Designing a minibinder for a PIN domain protein

The target is a PIN domain protein from Methanobacteriaceae.

Target sequence: MIFADSSFLIAYFNENDQWHKQSLKVAMLIKNREKVISNLIISETVTNIGSLLRGKAGNITYNHLIKNYHVIYDNKIRSNNAMKIYLKYDGGLSLADSLSIQIMNEQNITEIASFDSDFDKVKKSKGFFNLRRSSIF

Starting binder sequence: MTDDDIDEFASDDSDIDNNTRFQLFALMYRIAKSDGDEAMMARLLERAREVFGSDRIKRLLEQ

Backbone model:
């Protein structure tokens, strides 16, 4: 399994994103992998695409994500645990990023598809891997 | 994704410029490709060639 971040998804679906060409390469590398997202990743991605294009584009994106990704929804216990990660990094990870890490820990996921440099803070623990900087691309 | 969605990017709408239309088409094409929906990809390309011309579509297909 690999976790997908909103920065990767937005780059993939937006032709004008600075990471668009790189996101196509990442998508090819992970096409046969089981892909995991949270409901916060859905929220960020759909809101961005709908603001860029139109509400219908946001809805099309939402339906695609629900159909093709393994979605893990937040709950009170999971959110409280994500706040421990947030505090561990002194707010250097957003709450959404902290929830992503919490889910990755729960699911034993060590790989993330992301263009967000904030995840570089985490790459030094337990084989955490961010695909954005791989020379394999 | 439906035939009505395809008609939306192809329609003349004063609230949408041609660059935004192309981005809508590109989004729908990426989704159809991700889903392996060859029939939808073919329909999208046909309508997009009519609206944008073959040269602009060629760059998208190279990705």
């Amino acid at each position: 399994m690999i976790f997908a971040d909103s920065s990767f998804l937005i780059a993939y679906f937006n032709e004008n994103d600075q990471w668009h060409k790189q996101s196509l390469k990442v998508a090819m590398l992970i096409k046969n992998r089981e892909k995991v997202i949270s409901n916060l990743i859905i929220s960020e991605t759909v809101t961005n695409i709908g603001s860029l294009l139109r509400g219908k584009a946001g809805n099309i994106t939402y339906n695609h994500l629900i159909k093709n990704y393994h979605v893990i929804y937040d709950n009170k216990i999971r959110s409280n645990n994500a706040m421990k990660i947030y505090l561990k990094y002194d707010g250097g990870l957003s709450l959404a990023d902290s929830l992503s890490i919490q889910i990755m820990n729960e699911q034993n996921i060590t790989e993330i598809a992301s263009f967000d440099s904030d995840f570089d803070k985490v790459k030094k623990s337990k084989g955490f891997f961010n695909l954005r900087r791989s020379s394999i691309f | 994704m439906t035939d009505d969605d395809i008609d939306e990017f192809a329609s003349d709408d004063s609230d949408i410029d041609n660059n935004t239309r192309f981005q809508l088409f590109a989004l729908m094409y990426r989704i159809a490709k991700s889903d392996g929906d060859e029939a939808m990809m073919a329909r999208l390309l046909e309508r997009a060639r009519e609206v944008f011309g073959s040269d602009r579509i060629k760059r998208l297909l190279e990705q």

All structures and binding effects described here are predicted by computation, not measured in a laboratory.

1. What does E8P+L60Q do? Binder E8, in helix 1, forms salt bridges with target R54 and K56, while binder L60, in helix 4, grazes target E15.
Prediction: The variant is inferior by the score, and the starting design remains the incumbent. No reliable bound arrangement emerges, so the cause is uncertain, though proline may disrupt helix 1.

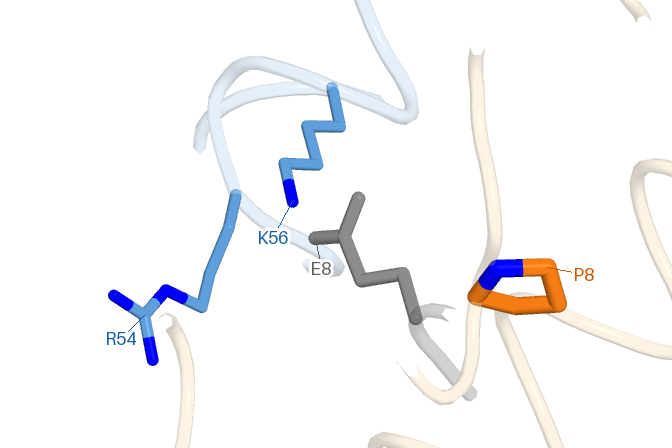
E8P is shown near target R54 and K56, with the old side chain gray, the new one orange and target residues blue. Throughout, dashed lines are the polar contacts of just the one model drawn; the text follows the consensus of the predictions, so the two can differ.

2. How does A26R+R30K fare? In binder helix 2, A26 rests against target E15, and R30 against target Y12 and L24.
Prediction: The score is about level, so the incumbent stays. Binder R26 adds a salt bridge to target E15, but the shorter K30 no longer reaches target L24. Gain and loss may cancel.

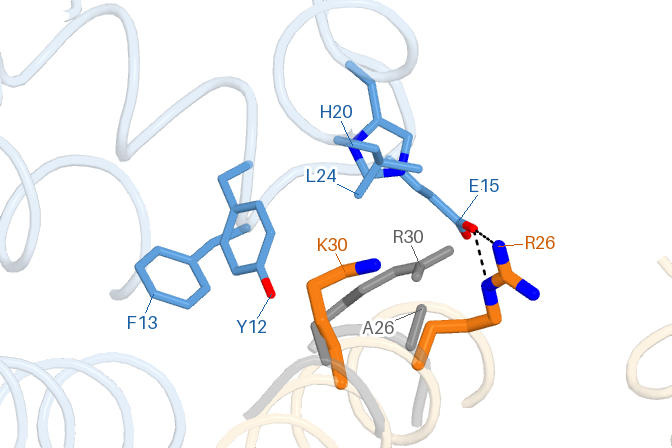
A26R and R30K appear with target Y12, E15 and L24.

3. What about T20Q+S34D? At opposite ends of binder helix 2, T20 only brushes target L53, and S34 only brushes target Y12 and H64.
Prediction: The pair is expected to help greatly and becomes the incumbent. Binder Q20 hydrogen-bonds to the backbone of target L52, and binder D34 to target Y12 and H64. Longer polar side chains probably anchor both ends of the helix, though their separate contributions are unknown.

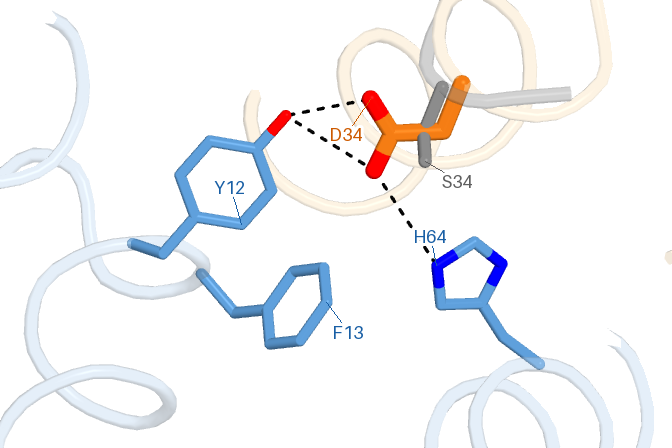
S34D is drawn beside target Y12, F13 and H64.

4. How does Q23I+L27V compare? In binder helix 2, Q23 hydrogen-bonds to target N14 and N16 and touches target L53, while L27 sits against target F13 and A57.
Prediction: This variant is far inferior by the score and is dropped. Binder I23 keeps only target L53, and binder V27 only target F13. Both side chains branch close to the backbone, which may limit their reach and suit the helix poorly.

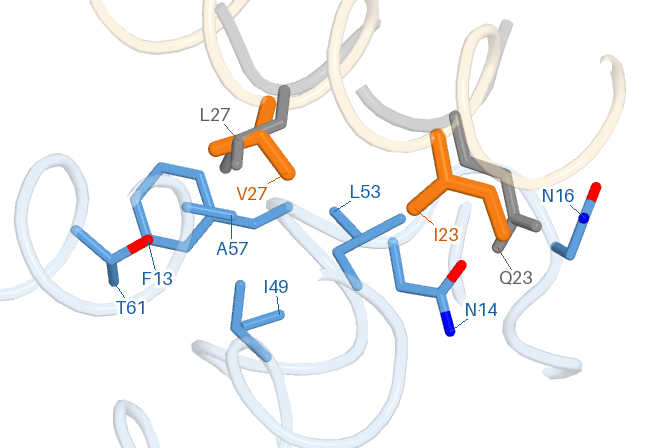
Q23I and L27V are shown with target F13, N14, N16, L53 and A57.

5. What follows from F22M+Q63M? Binder F22, in helix 2, skims target E15, and the binder's terminal Q63 lies loosely by target E15, H20 and L24.
Prediction: Little change is expected, and the incumbent stands. Binder M22 still skims target E15, while binder M63 finds no lasting partner. These marginal contacts probably offered little to lose.

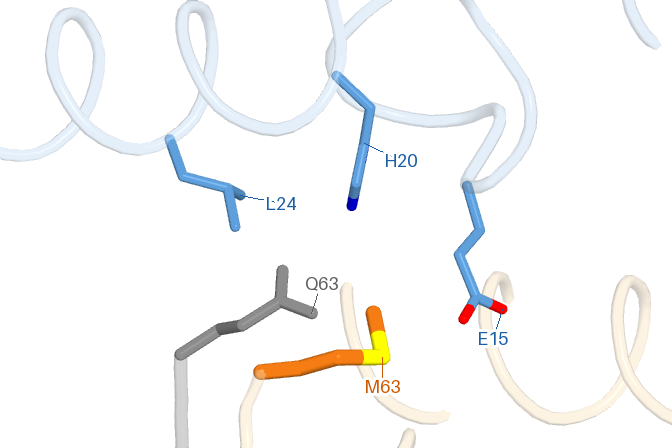
Q63M appears near target E15, H20 and L24.

6. What is the effect of I16L+Q23M? Binder I16, in a loop, leans on target R54. Binder Q23 touches target L53 and hydrogen-bonds to target N14 and N16.
Prediction: Superior by the score, this variant becomes the incumbent. Binder L16 keeps the contact with target R54, and binder M23 gives up the hydrogen bonds but lies against target N16 and L53. Unbranched methionine may fit where isoleucine fell short. Binder D15 also takes over a salt bridge to target R54, and binder N19 hydrogen-bonds to target N16.

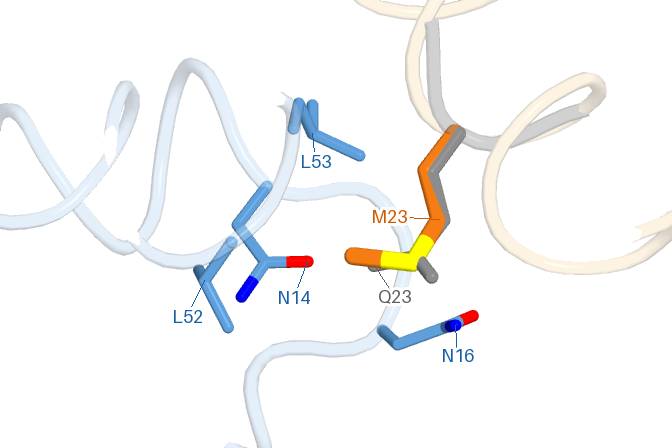
Q23M is drawn with target N14, N16, L52 and L53.

7. Where does F9Y+Q63E lead? Binder F9, in helix 1, has no persistent target partner. Binder Q63 now hydrogen-bonds to target E15 and touches target L24.
Prediction: The substitutions are expected to hurt and are not kept. Binder Y9 reaches target K56, but binder E63 brings a negative charge close to target E15. That repulsion is a plausible cause.

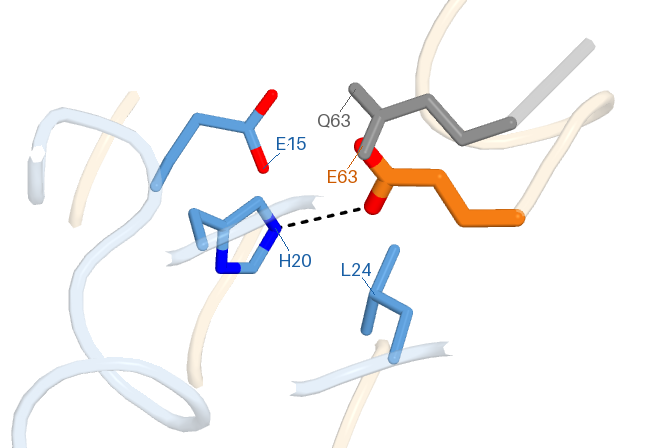
Q63E is shown beside target E15, H20 and L24.

8. How does D34E+Q63R perform? Binder D34, in helix 2, hydrogen-bonds to target Y12 and rests against it and target H64. Binder Q63 contacts target E15 and L24.
Prediction: The incumbent holds, as the variant is inferior by the score. Binder E34 hydrogen-bonds to both target rings but loses its close fit against Y12, and binder R63 makes no stable contact. Either longer side chain may fit less well.

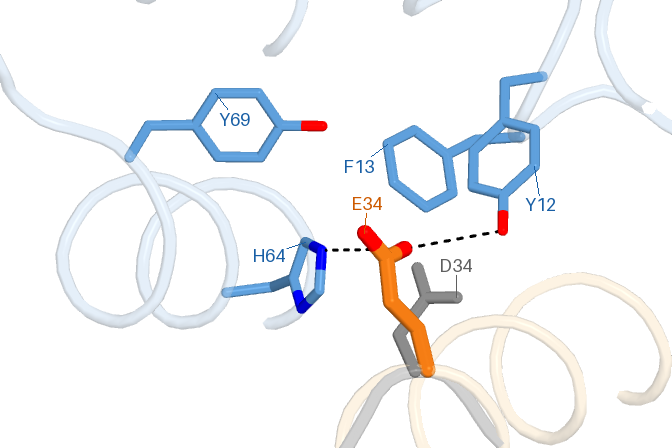
D34E appears with target Y12, F13 and H64.

9. What happens with E8F+L24V? In the incumbent, binder E8 lies along target K56 without a salt bridge, and binder L24, in helix 2, touches target A57.
Prediction: No real difference is expected, so neither is kept. Binder F8 covers target K56 and A57, while binder V24 shifts to target L53. Position 8 apparently needs no negative charge.

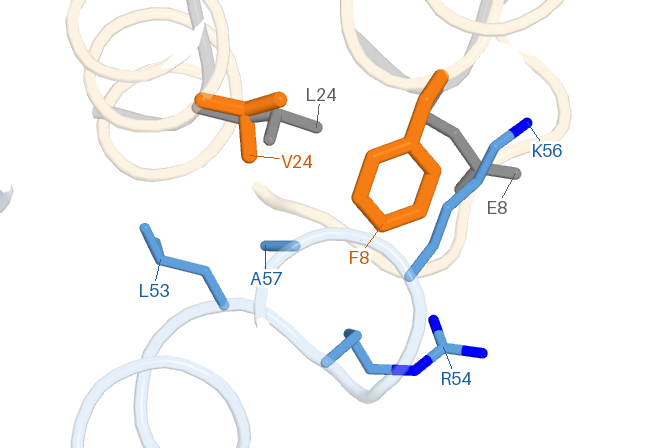
E8F and L24V are drawn with target L53, R54, K56 and A57.

10. What does F9Y+I31V+D35N bring? Binder F9 has no regular partner. In binder helix 2, I31 nestles among target F13, I60 and H64, and D35 forms a salt bridge with target K67 and a hydrogen bond with target N68.
Prediction: This combination is expected to hurt and is set aside. Binder Y9 touches target K56, but V31 retains only target H64, and neutral N35 only target N68. Lost hydrophobic contact, the lost salt bridge or the tyrosine could each contribute.

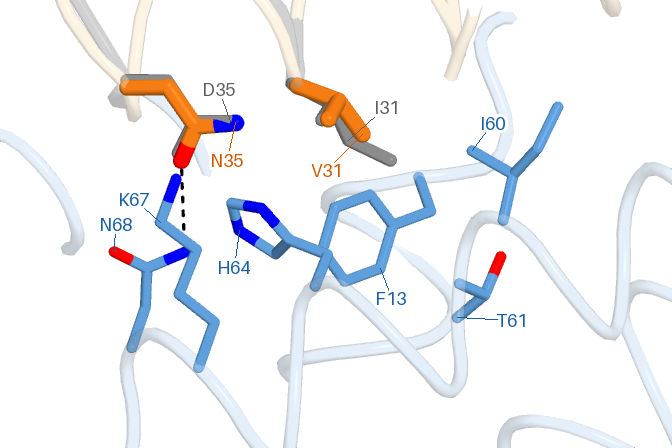
I31V and D35N are shown with target F13, I60, H64, K67 and N68.

11. And L24F+R30A+L60R? Binder L24 touches target A57, binder R30 spans target Y12, F13 and L24, and binder L60 grazes target E15.
Prediction: By the score it is far inferior, leaving the incumbent in place. Binder F24 spreads over target L53, A57 and I60, and binder R60 bonds to target E15 and N16. However, binder A30 keeps only target Y12, and binder Q20 loses target L52 and L53. Those losses probably outweigh the additions.

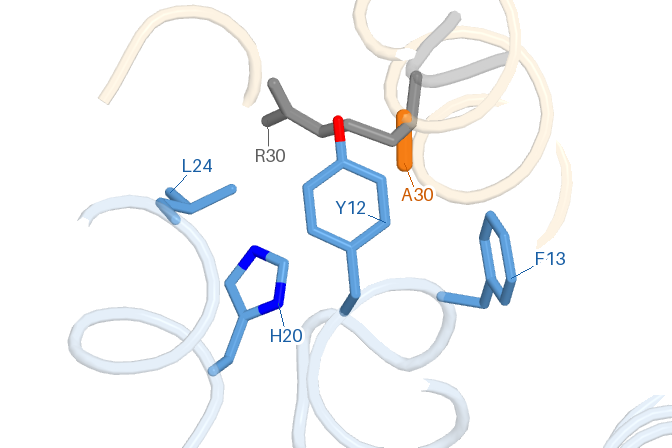
R30A appears near target Y12, F13 and L24.

12. How does E8Y+D35N turn out? Binder E8 rests on target K56, and binder D35 pairs with target K67 and N68.
Prediction: The variant is about equal by the score and is not adopted. Binder Y8 stays against target K56, and binder N35 keeps only the hydrogen bond to target N68. The salt bridge seems dispensable, which points toward I31V or F9Y in variant 10.

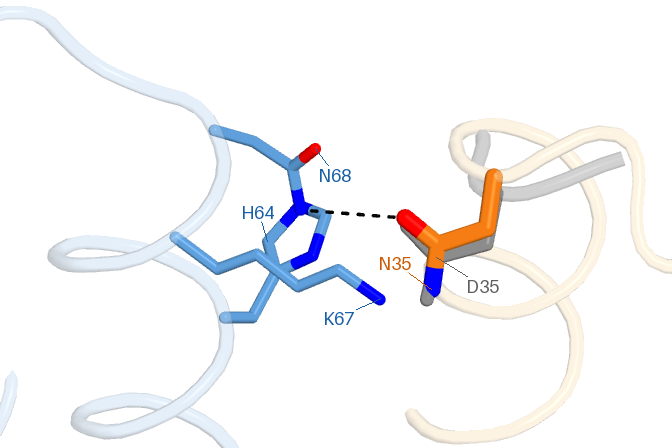
D35N is drawn beside target H64, K67 and N68.

13. What comes of Q20R+L24F+A26E? Along binder helix 2, Q20 holds target L52 and L53, L24 touches target A57, and A26 meets target E15.
Prediction: These substitutions are expected to hurt, so the incumbent continues. Binder R20 preserves the contacts of Q20, and binder F24 reaches target K56, A57 and I60. Binder E26 sits by the like charge of target E15, so repulsion may be responsible, as may bulk at position 24.

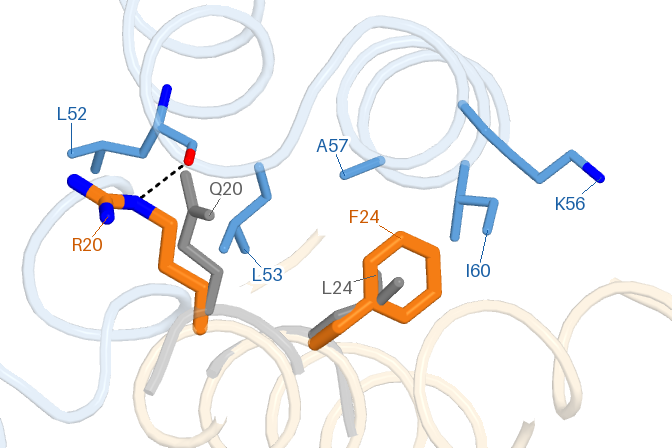
Q20R and L24F are shown with target L52, L53, K56, A57 and I60.

14. How does L27F+Q63Y rank? Binder L27, midway along helix 2, lies against target F13 and A57. Binder Q63 contacts target E15 and L24.
Prediction: It is expected to hurt badly and is discarded. Binder F27 adds target I49, L53 and I60, yet binder Q20 loses its hold on target L52 and L53, and binder Y63 lacks the bond to target E15. The ring may wedge the helix away from its anchor.

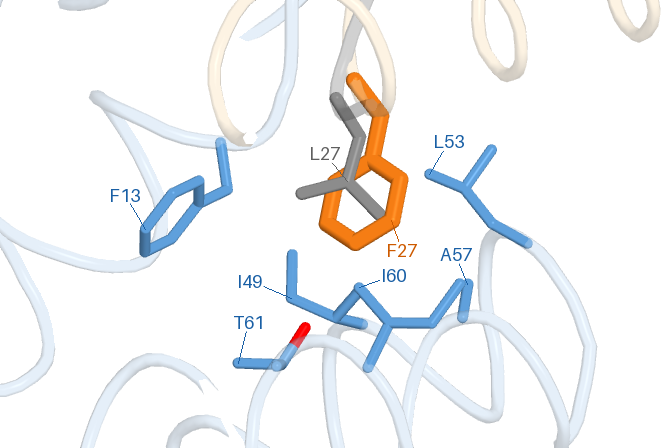
L27F appears among target F13, I49, L53, A57 and I60.

15. What does Q20W+L27V+L60Y yield? Binder Q20 engages target L52 and L53, binder L27 meets target F13 and A57, and binder L60 brushes target E15.
Prediction: The result is inferior by the score, and nothing is carried forward. Binder W20 keeps both contacts and adds target R54, while binder Y60 leans on target E15. Binder V27 trades target A57 for L53. Alongside variants 4 and 14, this suggests that leucine best fits position 27.

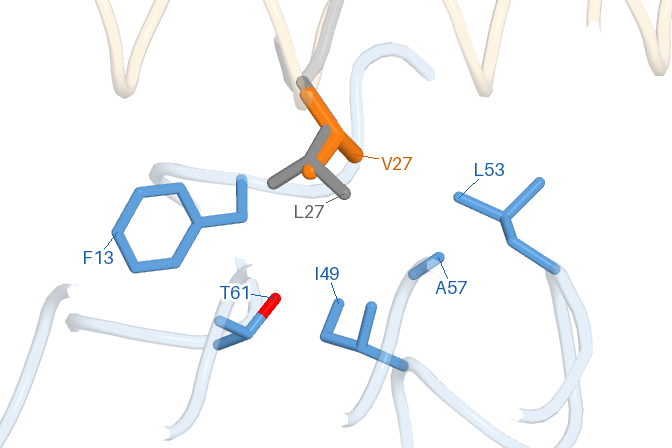
L27V is drawn with target F13, L53 and A57.

16. What about E8F+N19K+L24G? Binder E8 lies along target K56. In binder helix 2, N19 hydrogen-bonds to target N16, and L24 touches target A57.
Prediction: The variant is expected to help and becomes the incumbent. Binder K19 and G24 make only faint contact, but binder F8 covers target R54 and K56, binder F9 settles against target K56 and A57, and binder R30 hydrogen-bonds to target Y12. Removing the leucine may make room for helix 1's rings, although no substitution is isolated.

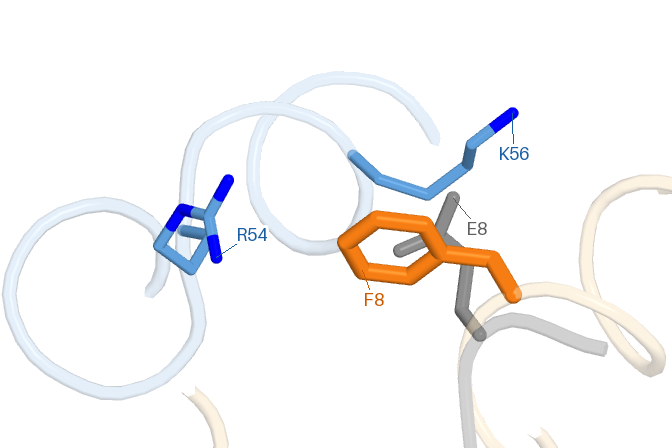
E8F is shown beside target R54 and K56.

17. What does L60I+Q63E do? Binder L60, in helix 4, now has no consistent target partner, and binder Q63 hydrogen-bonds to target H20.
Prediction: Inferior by the score, the pair is not kept. Binder I60 also lacks a partner, binder E63 merely skims target L24, and binder R30 loses its bond to target Y12. The missing hydrogen bonds may explain the decline.

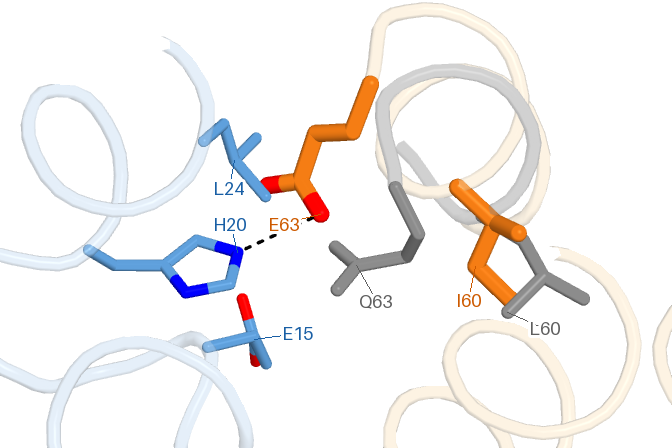
L60I and Q63E appear with target E15, H20 and L24.

Variant 16 is the best design overall, far superior to the start by the score and with a confidently predicted interface. It carries E8F+I16L+N19K+T20Q+Q23M+L24G+S34D.

Final binder sequence: MTDDDIDFFASDDSDLDNKQRFMGFALMYRIAKDDGDEAMMARLLERAREVFGSDRIKRLLEQ

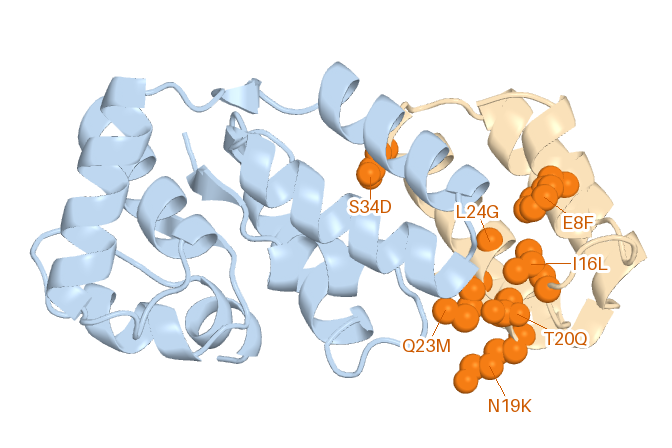
The final complex shows the target in pale blue, the binder in pale orange and the changed side chains as orange spheres.

What does this target want from a binder? The predictions favor a helix 2 with a hydrophobic middle and polar anchors. Binder M23, L27, M28 and I31 cover the target surface formed by F13, L53, A57 and I60. Binder Q20 bonds to the backbone of target L52, and binder D34 to target Y12 and H64, with a long basic side chain at binder position 30 beside Y12. Binder F8, F9 and L16 lie against target R54 and K56, whose long side chains offer nonpolar surface, and binder position 24 seems best kept small.

Since substitutions came in groups, the cautions are inferences. The predictions disfavor acidic binder residues at 26 and 63 near target E15, rings at 24 and 27, shortened side chains at 27 and 31, alanine at 30 and proline in helix 1. Extra contacts are not expected to pay when they cost the binder its anchor at Q20.